# Designing a minibinder for SKA complex subunit 1

The target is SKA complex subunit 1, from Amniota: MPFITSDEFNGIPAYMKSRLTYCQINDVIKEINKAVLSKYKILHQPKKSTMSSATRNLYHRFIDEETKDTKGHYFIVEADIKEFTALKIDKRFHVMLNILRHCRRLSEVRGGGLTRYVIT

The starting binder is an 84-residue minibinder: NASSSSSEEEEEDEFEEMYALLMKDPEEFKKKAENLSKEILEDLMLDILQQYFDAEREGDEKRMKEAEEKAKLLEYFLEKAESQ

Here is the predicted structure of the unmutated complex.
Amino acid sequence: MPFITSDEFNGIPAYMKSRLTYCQINDVIKEINKAVLSKYKILHQPKKSTMSSATRNLYHRFIDEETKDTKGHYFIVEADIKEFTALKIDKRFHVMLNILRHCRRLSEVRGGGLTRYVIT
Amino acid sequence: NASSSSSEEEEEDEFEEMYALLMKDPEEFKKKAENLSKEILEDLMLDILQQYFDAEREGDEKRMKEAEEKAKLLEYFLEKAESQ
């Protein structure tokens, strides 16, 4: 996910970003990119039998979360953000995700009671 | 949304009162907003921005505009609270 440029940030309406800095939204992108890399490193491991029990549980969850609408795309769910980052998942975080969606850094695919954030 | 933070019940009541006022009587909200804590103003802003983004998902331009105007009003009082 590319960082928000200065021009893009300046184009965000002031009321929408009033409690948010340029550095804060790009730190969120940095952490999301870390979560994406961590998830897909597990999925792309060549030897599943060498995984720890915890890593194997994550692998199976990632497989179960795949749908026809996400196939061929990188995506994460909220649980991946919890697993791989130190970000607090609160109202403020959800507003930041909505701003990133507004900036077309991600899209949402909802199904089965789960929201999938597709990297765009 | 802290469901079990019962020690904050008076702030929860003030939040609910001011939220209802913001939705139904913005002019009366303005009179009382000068005395609101920054924390309540921030919580109101987060809820209003969520309404904006929900409306955006639905393509509801009217609700988007209504939420935008309320967010601008909250931004004004947040800026005042920070300069005090």
């Amino acid at each position: 996910m590319p960082f928000i440029t200065s021009d893009e940030f300046n184009g965000i309406p002031a009321y929408m970003k009033s409690r948010l800095t340029y550095c804060q939204i790009n730190d969120v992108i940095k952490e999301i990119n870390k979560a994406v890399l961590s998830k897909y490193k597990i999925l792309h491991q060549p030897k599943k039998s060498t995984m720890s029990s915890a890593t194997r549980n994550l692998y199976h969850r990632f497989i179960d979360e795949e749908t026809k609408d996400t196939k061929g795309h990188y995506f994460i769910v909220e649980a991946d953000i919890k697993e791989f980052t130190a970000l607090k998942i609160d109202k403020r975080f959800h507003v930041m995700l909505n701003i990133l969606r507004h900036c077309r850094r991600l899209s949402e695919v909802r199904g089965g009671g789960l929201t999938r954030y597709v990297i765009t | 949304n802290a469901s079990s933070s019962s020690s904050e019940e008076e702030e929860e009541d003030e939040f609910e009162e001011m939220y209802a006022l913001l939705m139904k009587d913005p002019e009366e909200f303005k009179k009382k907003a000068e005395n609101l804590s920054k924390e309540i103003l921030e919580d109101l802003m987060l809820d209003i921005l969520q309404q904006y983004f929900d409306a955006e998902r639905e393509g509801d331009e009217k609700r988007m505009k209504e939420a935008e105007e309320k967010a601008k009003l909250l931004e004004y009082f947040l800026e005042k609270a920070e300069s005090q």

All structures and binding effects here are computed predictions, not laboratory measurements.

## Helix 3 and its neighbours

Trial 1 makes K38R/L46V/F53V/E56D in the starting binder, the first template. K38 lies near the target's R19, L46 rests on its K91, R92 and V95, F53 on M16, N98 and I99, and E56 engages R101 and H102. Is the predicted binder better, worse or equivalent?

Worse. The pose shifts: V46 meets the target's H94 and N98, V53 reaches R101 and H102, and D56 pairs with R104, while R38 stays near R19. The shorter side chains may no longer hold the helix in its original position.

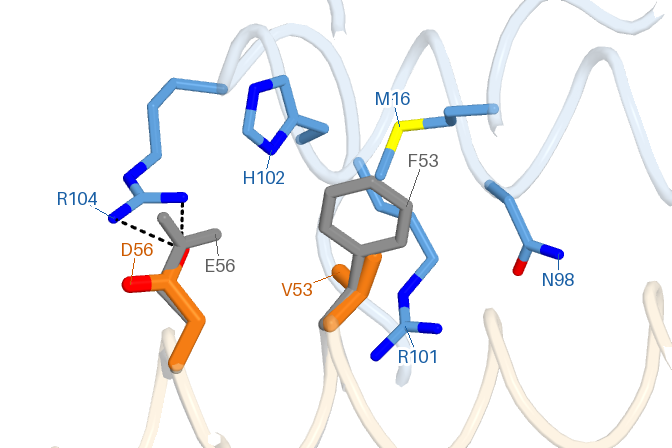
F53V/E56D near target M16, N98, R101 and R104, with the old binder laid onto the new pose (old side chains gray, new orange, target residues blue). The close-ups each come from a single predicted structure, whose polar contacts are dashed; a bond that most other predictions lack is treated as absent in the text.

Trial 2 is N1S/M45L. N1, in a loop, has no lasting target contact, and M45 grazes the target's Y15 and S18. What is the expected effect on binding?

It is expected to improve, and this becomes the template. L45 packs against the target's R19, and the binder's E68 gains a hydrogen bond to Y15. Since S1 remains uninvolved, leucine against arginine's hydrocarbon stem is the likelier explanation.

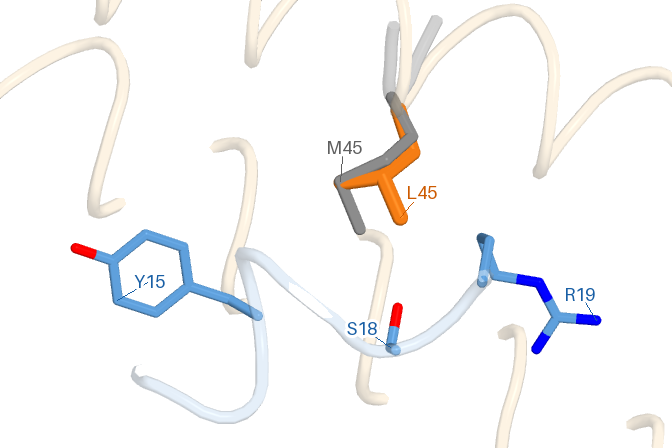
M45L beside target Y15, S18 and R19.

Trial 3 tries F15V/L49I. The binder's F15, on helix 1, brushes the target's K91, while L49 rests on its Y15, M16 and V95. How does predicted recognition change?

It worsens. V15 still brushes K91, but I49 keeps only V95, and the binder's A71 and K72 leave the target's Y15. Isoleucine's branching near the backbone may fit poorly, or the loss of phenylalanine may disturb the binder's own packing.

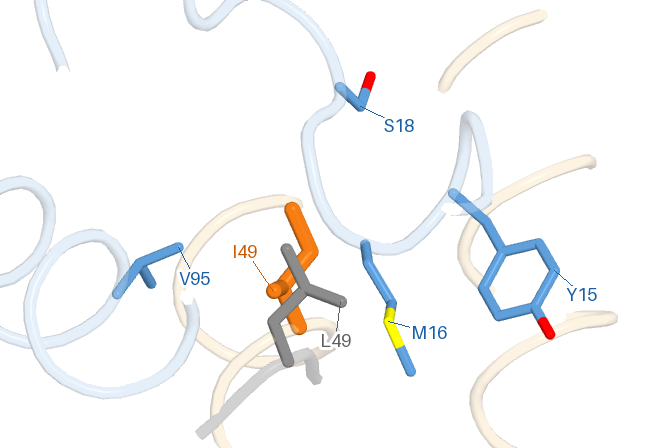
L49I among target Y15, M16, S18 and V95.

Trial 4, D47Q/E56N, replaces acids that form salt bridges with the target's K91 and R101, respectively. Is predicted binding better afterwards?

No, it is far worse, and the binder has no reliable placement. Amides can hydrogen-bond but carry no charge, so weaker attraction to this basic surface is a plausible cause.

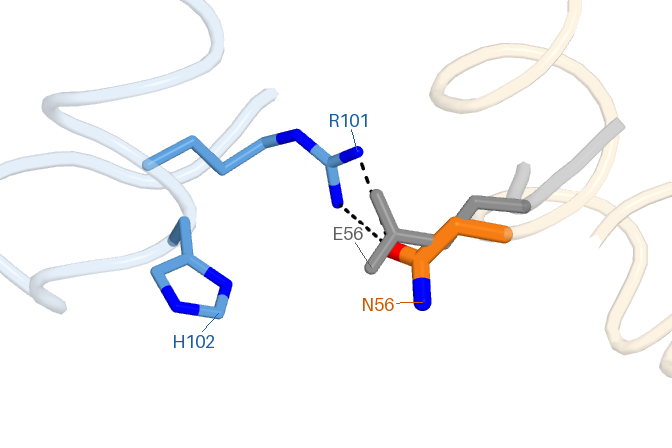
E56N near target R101 and H102.

## Along helices 3 and 4

Trial 5 is R57D/E75F. R57, on helix 3, hydrogen-bonds to the target's N98 and pairs with E108, despite lying against R101 and near R110. E75, on helix 4, rests on the target's Y15 and S18. What would you expect of binding strength?

A large predicted drop. D57 pairs with R101 but gives up N98 and E108, F75 lies on A14 and Y15, and the binder's E42 and L45 stop packing on R19. Relieving repulsion apparently cannot make up for what is lost.

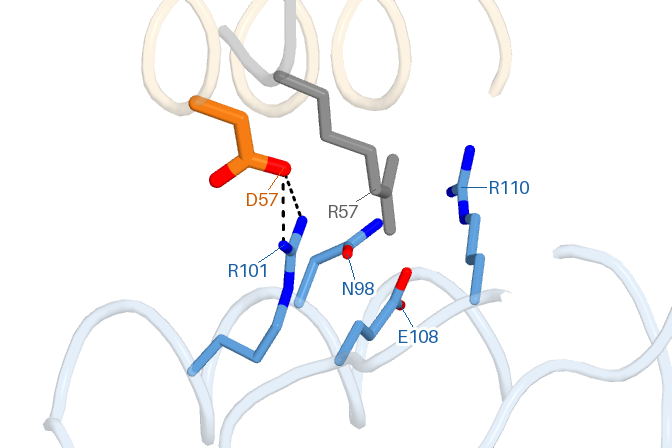
R57D with target N98, R101, E108 and R110.

Trial 6, Y52I/F53T, replaces aromatic residues that both touch the target's M16, with F53 also reaching N98 and I99. Does the prediction come out better, worse or equivalent?

Far worse, with no dependable docking. Both replacements are smaller and branch near the backbone, which may loosen the helix and uncover M16 without offering anything in return.

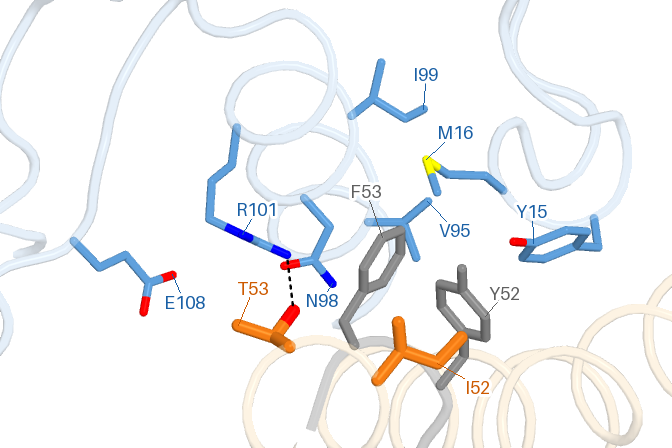
Y52I/F53T near target Y15, M16, N98 and I99.

Trial 7 combines L49A/F53D/A71N/A81K. L49 contacts the target's Y15, M16 and V95, F53 its M16, N98 and I99, and A71 its Y15; A81 has no regular partner. In short, what should happen to binding?

It is predicted to strengthen, giving a new template. A49 retains V95, N71 retains Y15, and K81 stays free. D53 packs against N98 and forms a salt bridge with R101, while the binder's D43 gains one with K91 and L45 hydrogen-bonds to S18 through the backbone. The binder's E42 lets go of R19. Aspartate offers a charge that valine and threonine at 53 could not, although no edit is tested alone.

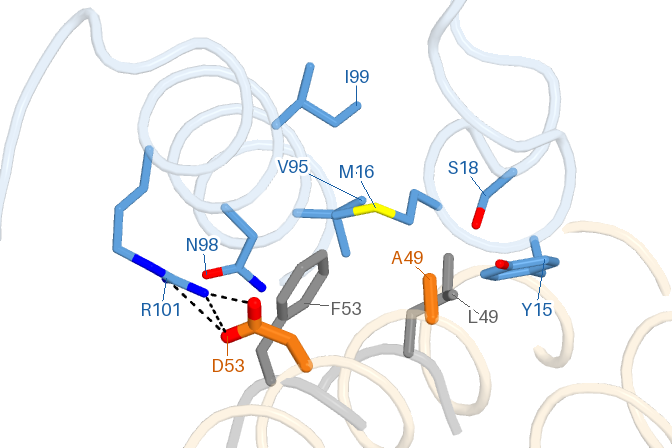
L49A/F53D with target M16, V95, N98 and R101.

Trial 8 makes E56K/E75Q. In this template, E56 only skims the target's R101, and E75 pairs with its R19. What happens to modelled recognition?

It deteriorates sharply, leaving no trustworthy pose. Placing lysine near R101 and removing the acid beside R19 could each weaken attraction to the target.

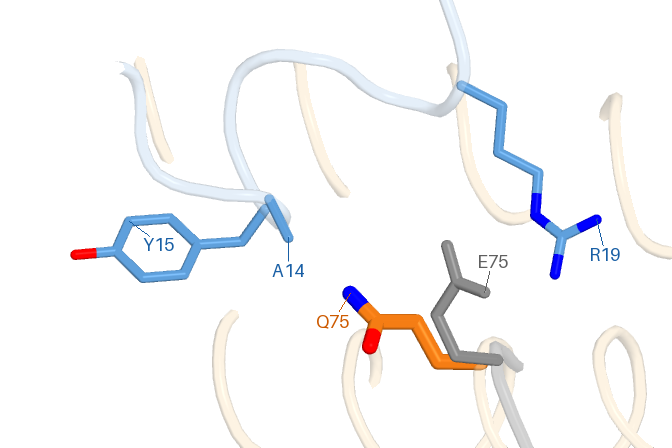
E75Q near target A14, Y15 and R19, with the variant laid onto the earlier pose.

Trial 9 is E68Y/E79P, both on helix 4. E68 leans on the target's Y15, and E79 hardly reaches its R19. Is binding predicted to be better?

No, much worse, and where the binder sits becomes uncertain. Proline lacks the backbone hydrogen a helix needs and may distort helix 4, though tyrosine's bulk could also contribute.

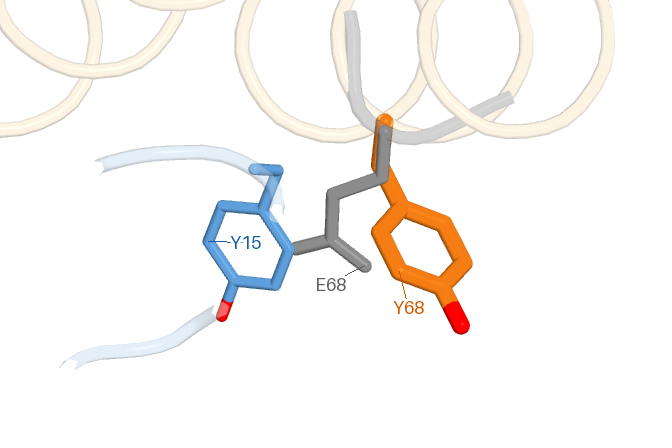
E68Y beside target Y15, with the variant laid onto the earlier pose.

Trial 10 tries D43L/R57E. D43 pairs with the target's K91, while R57 engages its N98 and E108 close to R101 and R110. What might this do to binding?

It is predicted to weaken greatly, with no convincing complex. Leucine cannot form a salt bridge, and glutamate may repel E108. Both trials with an acid at 57 fare badly, although each includes another edit.

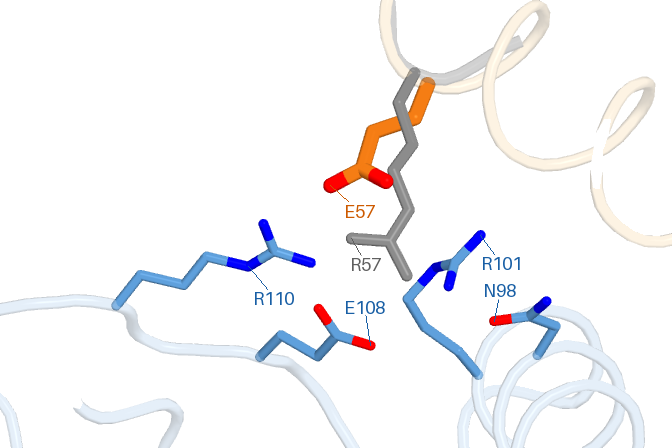
R57E near target N98, R101, E108 and R110, with the variant laid onto the earlier pose.

Trial 11 is Q50L/E68R. Q50 hydrogen-bonds to the target's N98, and E68 rests against its Y15. Is the modelled binder better, worse or equivalent?

Better, and both edits join the template. L50 nestles against the target's K91, H94 and V95, while R68 keeps the Y15 contact. Leucine probably gains more by covering this partly nonpolar patch than glutamine did by hydrogen bonding, and arginine can lie favorably against an aromatic ring. Either may account for the gain.

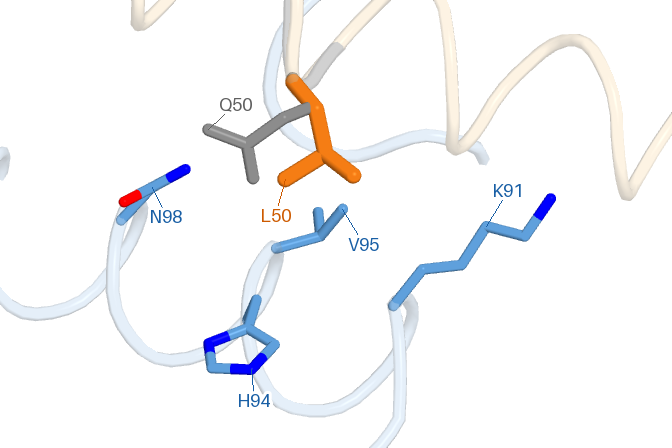
Q50L with target K91, H94, V95 and N98.

## The surface around target Y15 and R19

Trial 12 makes N71A/L78I on helix 4, where N71 touches the target's Y15 and L78 its R19. What effect on binding is expected?

Essentially none, so the template stays. A71 and I78 keep the same partners, although the binder's E75 loses its salt bridge to R19. Asparagine's amide seems dispensable at 71.

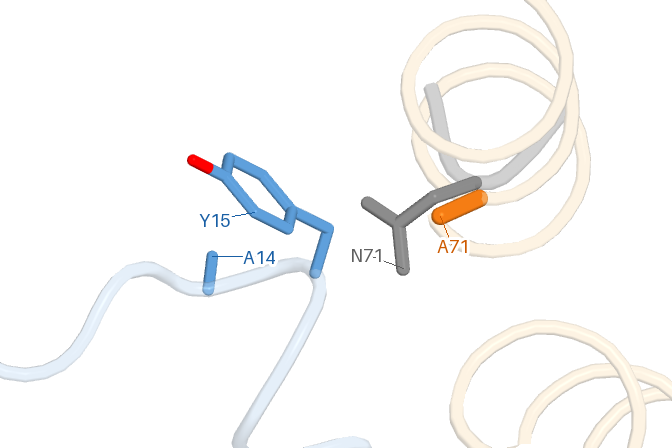
N71A beside target A14 and Y15.

Trial 13, N71S/L78I, revisits the same contacts with the target's Y15 and R19. How is recognition predicted to respond?

It is about unchanged, and the template again stays. S71 and I78 preserve those contacts, while the binder's L46 slips off the target's K91. Position 71 appears to accept various small side chains, and 78 a similar hydrophobic one.

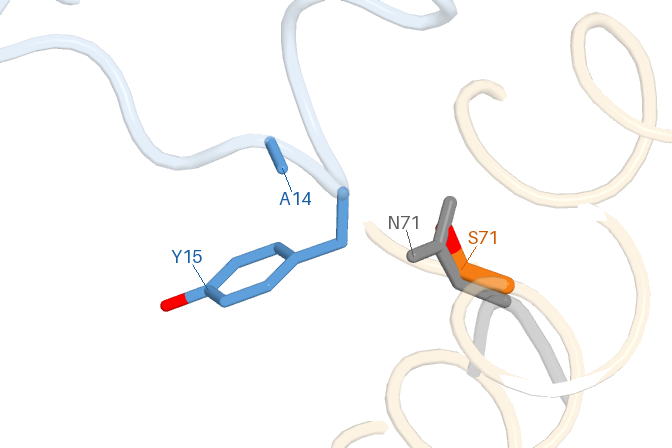
N71S beside target A14 and Y15.

Trial 14 is D53Q/L78Q. D53 hydrogen-bonds to the target's N98 and pairs with R101, and L78 lies on R19. Does computed binding improve?

No, it falls steeply. Q53 still touches N98 but loses both the hydrogen bond and the salt bridge; Q78 remains against R19. This supports a role for the acid at 53, though a polar residue at 78 may share the blame.

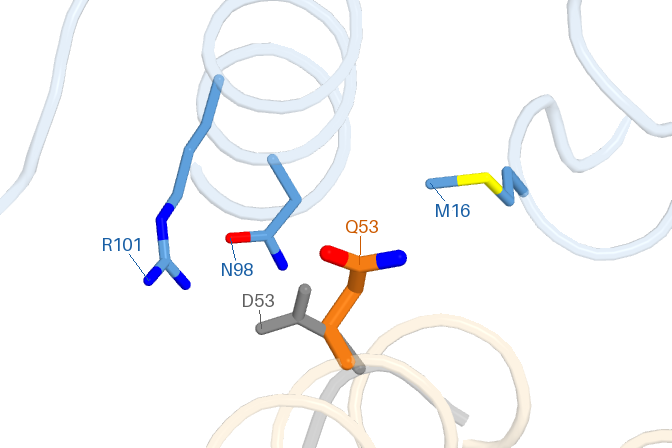
D53Q with target M16, N98 and R101.

Trial 15 tries R68A/E79M. R68 packs against the target's Y15, and E79 is at the fringe of its R19. What would you expect for binding strength?

It is predicted to weaken. A68 still touches Y15 and M79 still grazes R19, so the contacts explain little. Alanine may cover less of the ring, or the lost negative charge may matter.

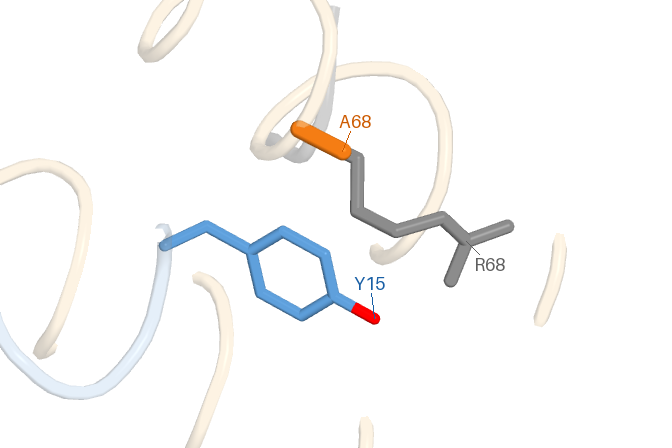
R68A beside target Y15.

## Contacts with target K91, Y15, R19 and V95

Trial 16, D43P/L78D, replaces an acid paired with the target's K91 and a leucine resting on its R19. Is the predicted result better, worse or equivalent?

Far worse, with no settled binding position. Proline removes the salt bridge and may bend helix 3. Aspartate might seem suited to R19, but the results at 78 are consistent with a preference for hydrophobic packing.

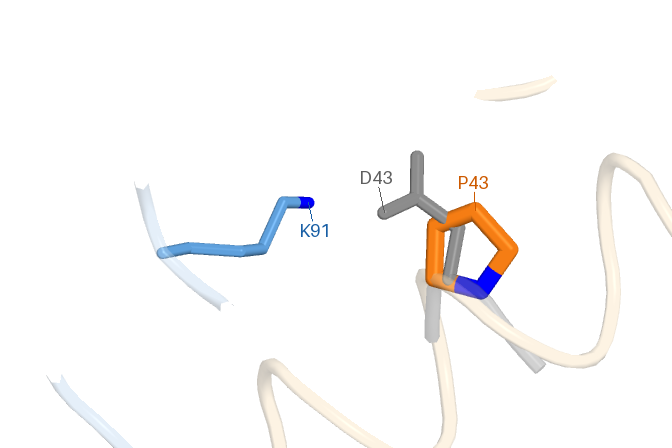
D43P near target K91, with the variant laid onto the earlier pose.

Trial 17 is N71G/E82M. N71 touches the target's Y15, and E82 forms a salt bridge with its R19. Briefly, what is the expected effect?

Much weaker predicted binding. G71 no longer holds Y15 and M82 scarcely reaches R19, even though the binder's E79 takes up a salt bridge there. Unlike alanine or serine, glycine offers no side chain, and it may also loosen the helix. The lost acid could matter too.

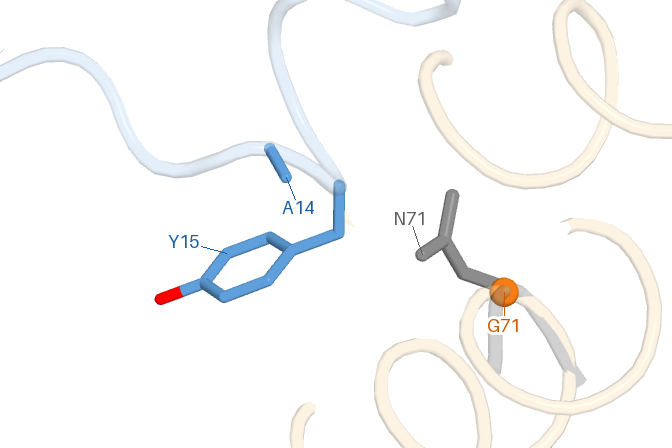
N71G beside target A14 and Y15.

Trial 18 combines A49Y/L50Q/R68Y/L78I. A49 contacts the target's V95, L50 its K91, H94 and V95, R68 its Y15, and L78 its R19. How does predicted recognition change?

It worsens greatly, and no credible pose emerges. Tyrosine may crowd the space at 49, while glutamine gives up leucine's packing at 50. Tyrosine at 68 again accompanies a large decline, whereas L78I has been tolerated in earlier trials.

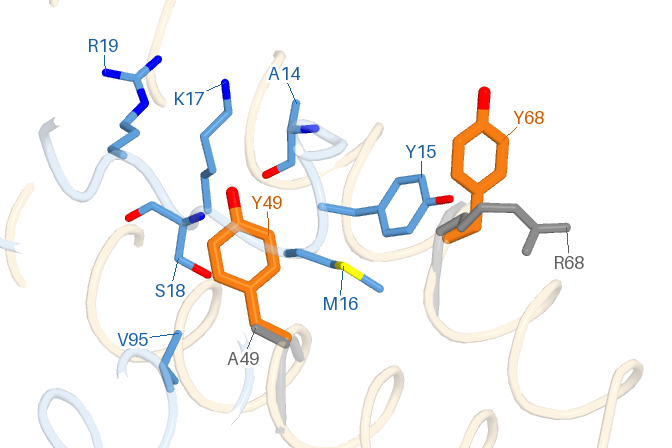
A49Y/R68Y near target Y15, M16 and V95, with the variant laid onto the earlier pose.

## What the target wants

The best design overall comes from trial 11 and carries N1S/M45L/L49A/Q50L/F53D/E68R/A71N/A81K. Its interface is confidently modelled, and it is predicted to bind far better than the starting binder.

Its sequence is: SASSSSSEEEEEDEFEEMYALLMKDPEEFKKKAENLSKEILEDLLLDIALQYDDAEREGDEKRMKEAREKNKLLEYFLEKKESQ

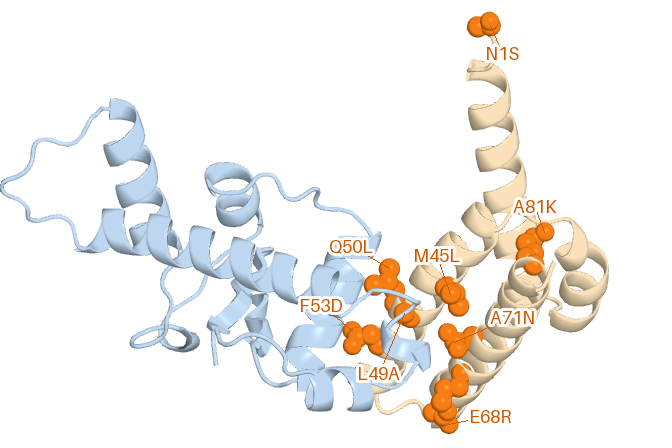
The final complex, with the target pale blue, the binder pale orange and side chains that differ from the start as orange spheres.

The predictions favor a hydrophobic centre bordered by acids, though individual preferences are inferred from combined edits. On binder helix 3, L46, A49 and L50 cover the target's V95 and its surroundings, Y52 rests on Y15 and M16, and L45 meets S18 and R19. Binder D43 and D47 pair with the target's K91, D53 engages N98 and R101, and R57 reaches E108.

On helix 4, the favored arrangement puts arginine at 68 and asparagine, alanine or serine at 71 against the target's Y15. Its R19 is met by leucine or isoleucine at 78 and the acids E75 and E82.

The predictions discourage removing these acids or E56, putting an acid at 57, tyrosine at 49 or 68, or a polar residue at 78, and introducing proline or glycine into the binding helices.